# Mutating a minibinder against a BrnT family toxin

The target was a BrnT family toxin from Methylobacteriaceae.

Target sequence: MPITFDAAKSEWNRQERGMPFTMAERFDFDTALVREDVRETYAEPRFQALGKIGREVVFLVFSPTEDGFRVISLRKATKQERSVWLARHP

Starting binder sequence: MFENLTRRQQFYVRQFRFFLPILPRQIRYALDFVRRVEERRAANGGEEEEEQEEEDEYILNWFIDPIVTVFRYLLRLLRRILQ

Every structure and every statement about binding below came from computation, and none was measured in an experiment.

## Polar side chains on the two helices

For Q15L, predicted binding to the target held steady. In the binder's first helix, Q15 had rested against target F47 and P64, and the leucine kept only F47. Binder R14 also lost touch with target T65, while binder Y73 settled against target E36. Leucine is a reasonable partner for an aromatic ring, but it offered no evident advantage, and the starting design remained the parent sequence.

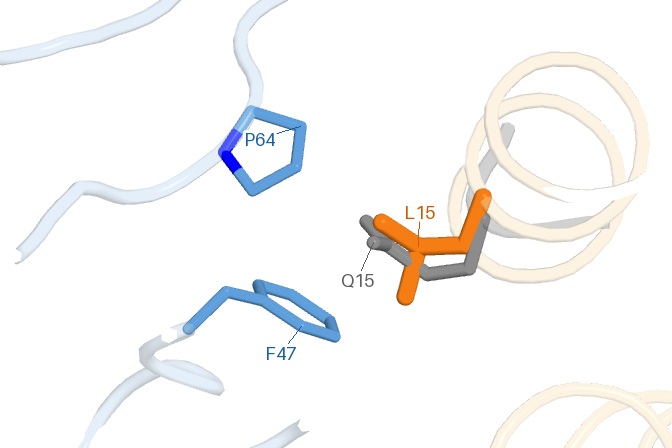
Q15L beside target F47 and P64, with the old side chain in gray, the new one in orange and target residues in blue. Each close-up shows one of several predicted models, with close polar atoms joined by dashes; the text counts only contacts that most of the models share.

The R25L mutation sent predicted affinity down. Binder R25, also in the first helix, had lain against target D30 and hydrogen bonded to the backbone of target F29 and D30. Leucine has no side-chain donor and only grazed D30. The loss of those hydrogen bonds was the likely cost, and arginine was retained.

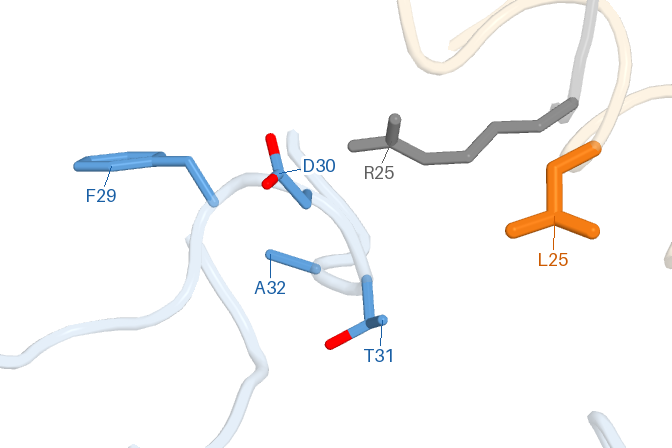
R25L beside target F29, D30, T31 and A32.

The R72G variant paralleled the parent sequence in modelled binding. R72, in the binder's second helix, had formed a salt bridge with target E36, whereas glycine made no lasting contact. That charge pair apparently contributed little, as is common when water competes for both partners. The mutation was not carried forward.

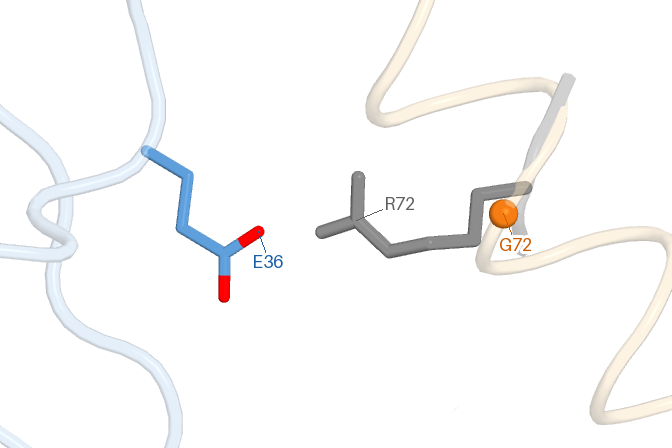
R72G beside target E36.

## Along the target strand at L33 and V34

With Y29W/P66L, predicted binding was higher. In the first helix, binder Y29 had leaned on target L33 and R88, and tryptophan kept both while extending to T31. In the second helix, binder L66 sat against target V34, as the proline had. Elsewhere, binder F19 picked up target F62 and P64, binder R14 formed a salt bridge with target E66, and binder Q15 left target F47.

The larger ring may have covered more surface, and replacing proline may have given the second helix a more regular backbone. This variant alone could not separate the two effects. Both mutations entered the parent sequence.

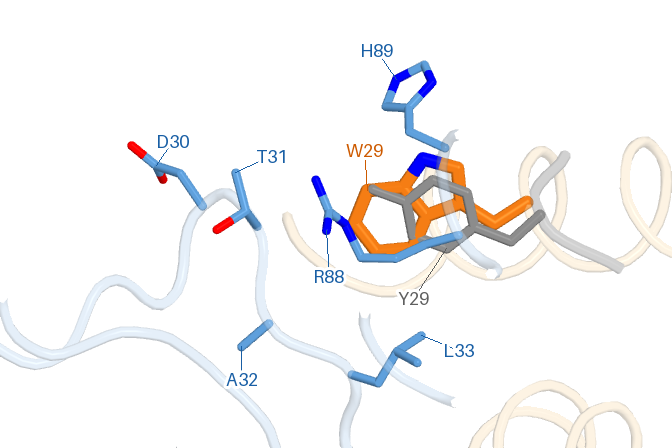
Y29W among target residues including T31, L33, R88 and H89.

Predicted affinity fell sharply with Q26N. From the first helix, binder Q26 had touched target L33 and hydrogen bonded to the backbone of target V34. Asparagine has the same amide on a chain one methylene shorter, yet it held neither contact, which suggested that reach mattered here. Binder T69 also lost a hydrogen bond to target E36, and a new one from binder R25 to the backbone of target A32 did not compensate. Glutamine stayed.

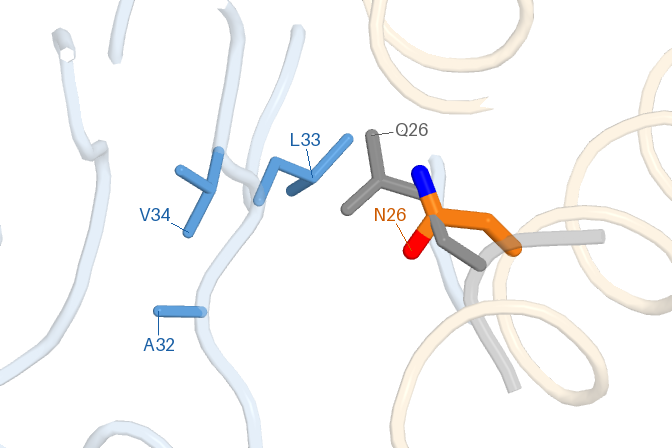
Q26N beside target A32, L33 and V34.

## The binder's amino terminus

The M1G variant matched the parent sequence in computed binding. Neither methionine nor glycine made a persistent target contact from this loop position, so the interface had little to gain or lose. The parent sequence was left as it was.

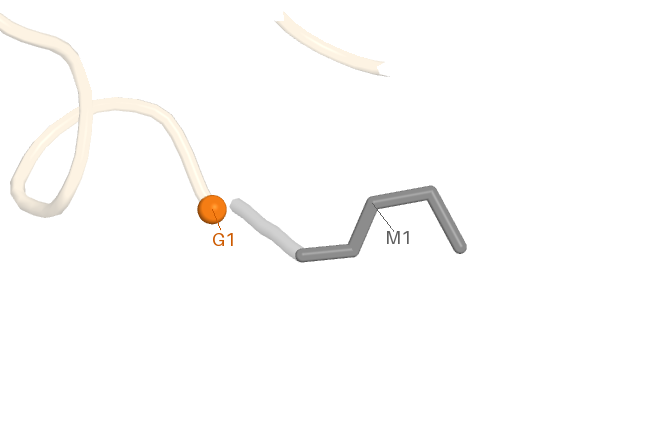
M1G, with the old binder laid onto the new pose and no target residue near enough to draw.

## Facing the target helix from Q80 to R88

For R36P, predicted binding was far lower. Binder R36 had hydrogen bonded from the first helix to the backbone of target A87, and proline made no stable contact. Proline also lacks the backbone NH that a helix normally uses, so it may have distorted the helix as well.

Changes at a distance fitted that reading: binder F19 lost target F62 and P64, and binder R25 lost its bond to the backbone of target F29. New contacts appeared with target E81 and S83, but they did not rescue the variant, which was discarded.

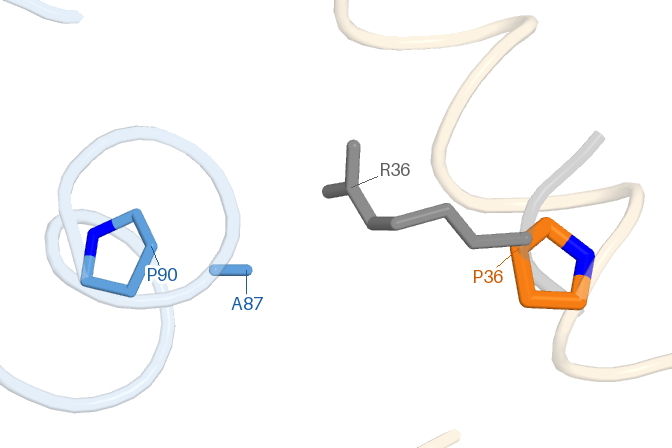
R36P beside target A87 and P90.

Y58P brought a steep drop in predicted affinity. The ring of binder Y58, in the second helix, had covered target Q80 and V84, and proline engaged neither. The rest of the interface shifted too, gaining contacts with target E44, G68 and A32 but losing those of binder R14, F19 and R25 with target E66, P64 and F29, respectively. The missing ring and a disturbed helix were both plausible causes and could not be told apart. Tyrosine was kept.

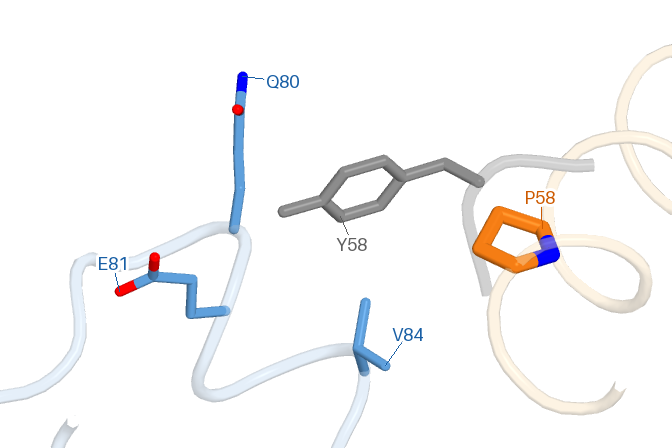
Y58P beside target Q80, E81 and V84.

## The binder's second helix

The D65S variant outperformed the parent sequence in predicted binding. Binder D65 had lain against target R35 and formed a salt bridge with it, and serine preserved the contact without the charge pair. Binder N61 now hydrogen bonded to that arginine and binder L66 reached target F47, although the salt bridge between binder R14 and target E66 disappeared.

One reading was that a small neutral residue let its neighbours settle more closely while avoiding the cost of stripping water from a carboxylate. D65S joined Y29W/P66L in the parent sequence.

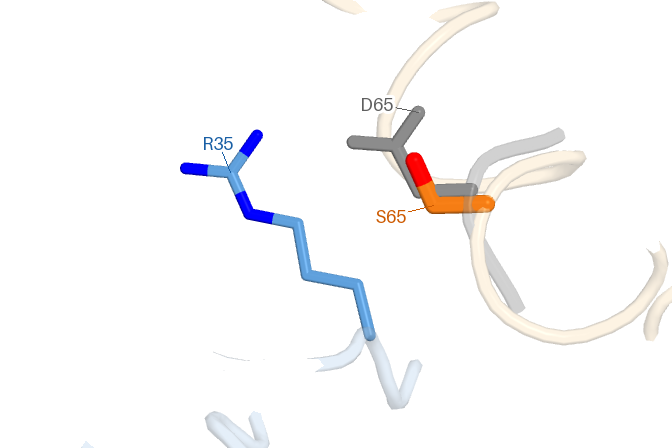
D65S beside target R35.

With I59W, modelled binding was much lower. Binder I59 had fitted against target V84 and A87, while tryptophan lay over Q80, E81 and V84. In the first helix, binder Q26, W29 and F33 came away from target L33, R88 and A87, respectively, despite fresh contacts elsewhere with target F29, H89 and F47. The indole was probably too bulky for the space and changed how the binder sat against the target helix. Isoleucine remained.

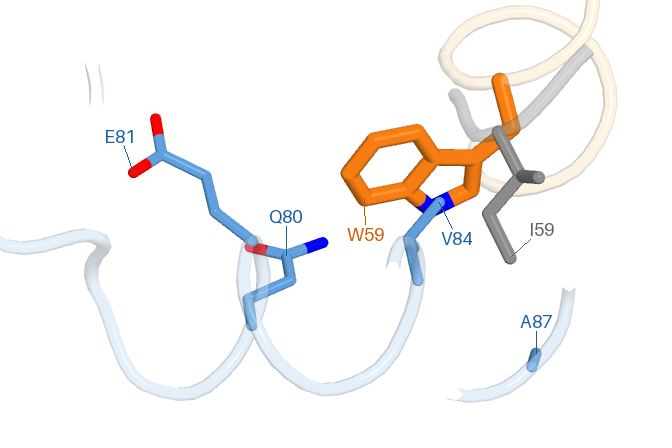
I59W beside target Q80, E81, V84 and A87.

Predicted affinity stayed flat for Y73Q. In this parent sequence, binder Y73 had only brushed target E36, P45 and F47, and glutamine just skimmed P45. Binder F11 and Q15 gained contacts with target E44 and F47, respectively, while binder R72 lost its salt bridge to target E36, a pairing that had already looked dispensable. The position seemed peripheral, and the mutation was not adopted.

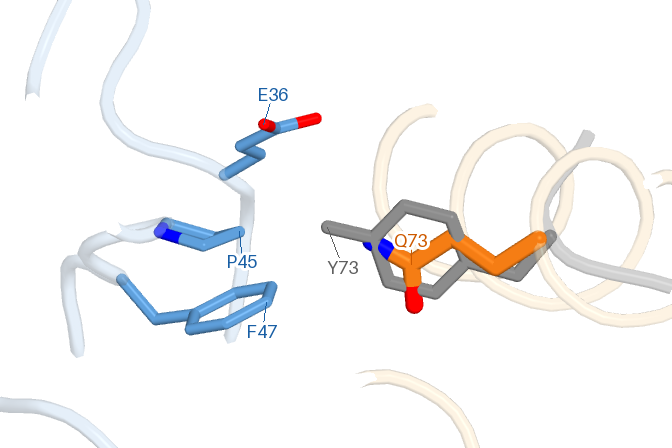
Y73Q beside target E36, P45 and F47.

## The target segment from F29 to R35 and the neighbouring helix

The R25N/F33D variant fell far short of the parent sequence in predicted binding. Binder N25 still hydrogen bonded to the backbone of target D30 but lacked the arginine's bond to F29. Further along the first helix, binder F33 had rested on target A87, where aspartate found no steady partner. Binder F63 also lost A87, and binder Q26 traded target L33 and V34 for the backbone of A32.

Shortening a hydrogen bond donor and putting a charge at a nonpolar contact could each have hurt, so neither mutation could take the blame alone. Neither was kept.

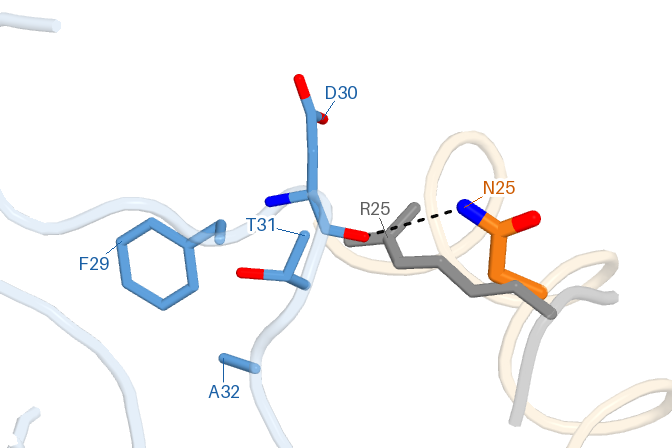
R25N beside target F29, D30, T31 and A32.

For S65Q, computed binding was essentially unchanged. Binder Q65 lay against target R35 just as serine had. Small size therefore seemed an unlikely explanation for the earlier gain at this position, and removal of the negative charge better fitted all three residues tried. Serine stayed in the parent sequence.

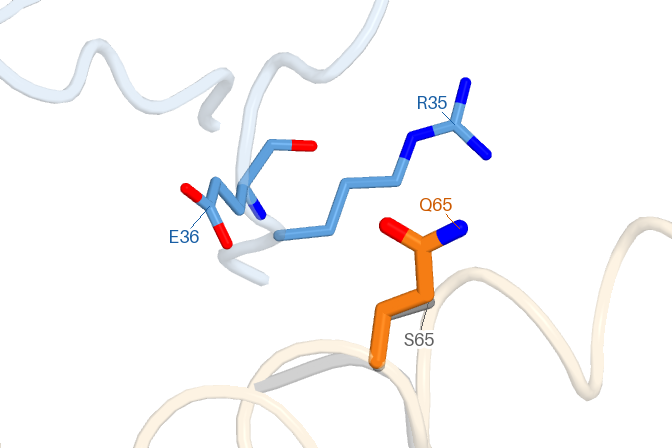
S65Q beside target R35 and E36.

The reversion W29Y left predicted affinity level. Both rings rested on target L33 and R88, with tyrosine touching H89 in place of T31. Either aromatic residue appeared adequate, which pointed to P66L as the likelier source of the gain from Y29W/P66L, although the background now also contained D65S. Tryptophan was retained.

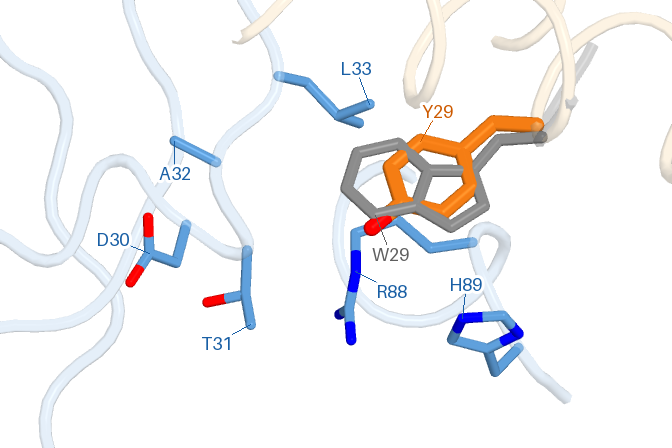
W29Y among target residues including T31, L33, R88 and H89.

The Q26I/F33S variant underperformed the parent sequence in predicted binding by a wide margin. The binder could not be placed reliably on the target, so there were no new contacts to interpret. Isoleucine cannot reproduce the hydrogen bond from binder Q26 to the backbone of target V34, and serine offers little of the surface that binder F33 had laid on target A87. Either loss, or both, might have been responsible, and the pair was dropped.

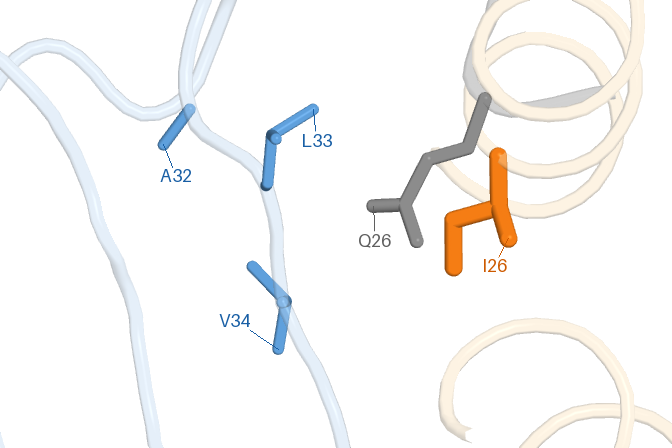
Q26I with target A32, L33 and V34.

For W62Y, predicted binding was higher. In the second helix, binder W62 had spread across target L33, V34, R35, Q48, A49, L50, F59 and V84, whereas tyrosine touched only R35 and V84. The first helix adjusted as well. Binder R7 formed a salt bridge with target E66, and binder F11 moved from target P45 to P64 and T65, while binder R14 and F18 lost target T65 and F62, respectively.

The local contacts did not explain the improvement. Possibly the smaller ring let the binder as a whole seat more comfortably. The mutation was carried forward.

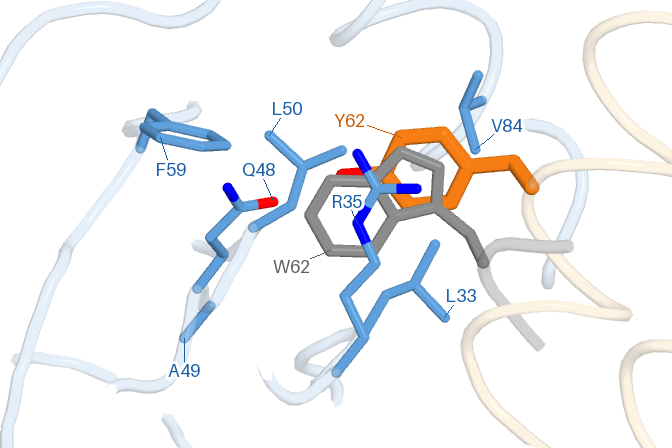
W62Y among target L33, R35, Q48, A49, L50, F59 and V84.

## The whole interface

The best design was Y29W/W62Y/D65S/P66L. It was predicted to bind far better than the starting design, and its interface was modelled with confidence.

Final binder sequence: MFENLTRRQQFYVRQFRFFLPILPRQIRWALDFVRRVEERRAANGGEEEEEQEEEDEYILNYFISLIVTVFRYLLRLLRRILQ

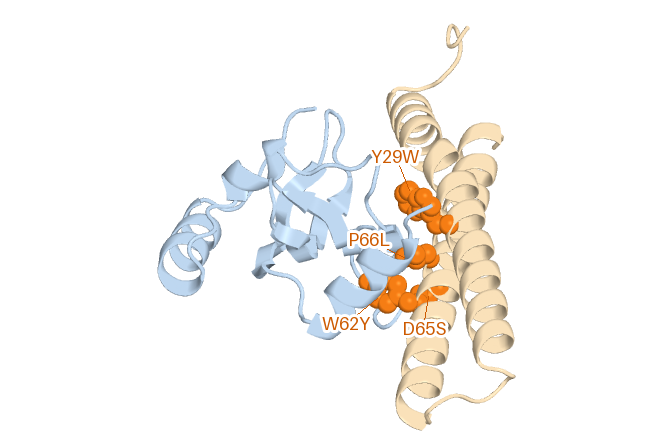
The final complex, with the target in pale blue, the binder in pale orange and the side chains that differ from the start as orange spheres.

The predictions favored a binder whose first helix reached the target's backbone with long polar side chains: R25 to target F29 and D30, Q26 to target V34, and R36 to target A87. The case was clearest for Q26, where even a modest shortening was costly. It was least clear for R36, whose only replacement was proline.

Around those hydrogen bonds, the favored design laid nonpolar side chains over the target. Binder Y58, I59, F63 and F33 covered the target helix around V84 and A87, and an aromatic residue at binder position 29, either tryptophan or tyrosine, spanned target L33 and R88. Along target L33 to R35, the predictions favored tyrosine over tryptophan at binder position 62, a neutral polar residue at 65 and probably leucine over proline at 66. Binder F11, F18, F19 and I22 also lined the interface but were never varied.

The changes to avoid, by these predictions, were proline at binder positions 36 and 58, tryptophan at 59, and shorter or nonpolar side chains at 25 and 26. Removing the ring at 33 was also suspect, though it was never tested alone. Binder positions 1, 15, 72 and 73 tolerated the substitutions tried. Neither a salt bridge nor a more extensive set of contacts was, by itself, a dependable sign of better predicted binding.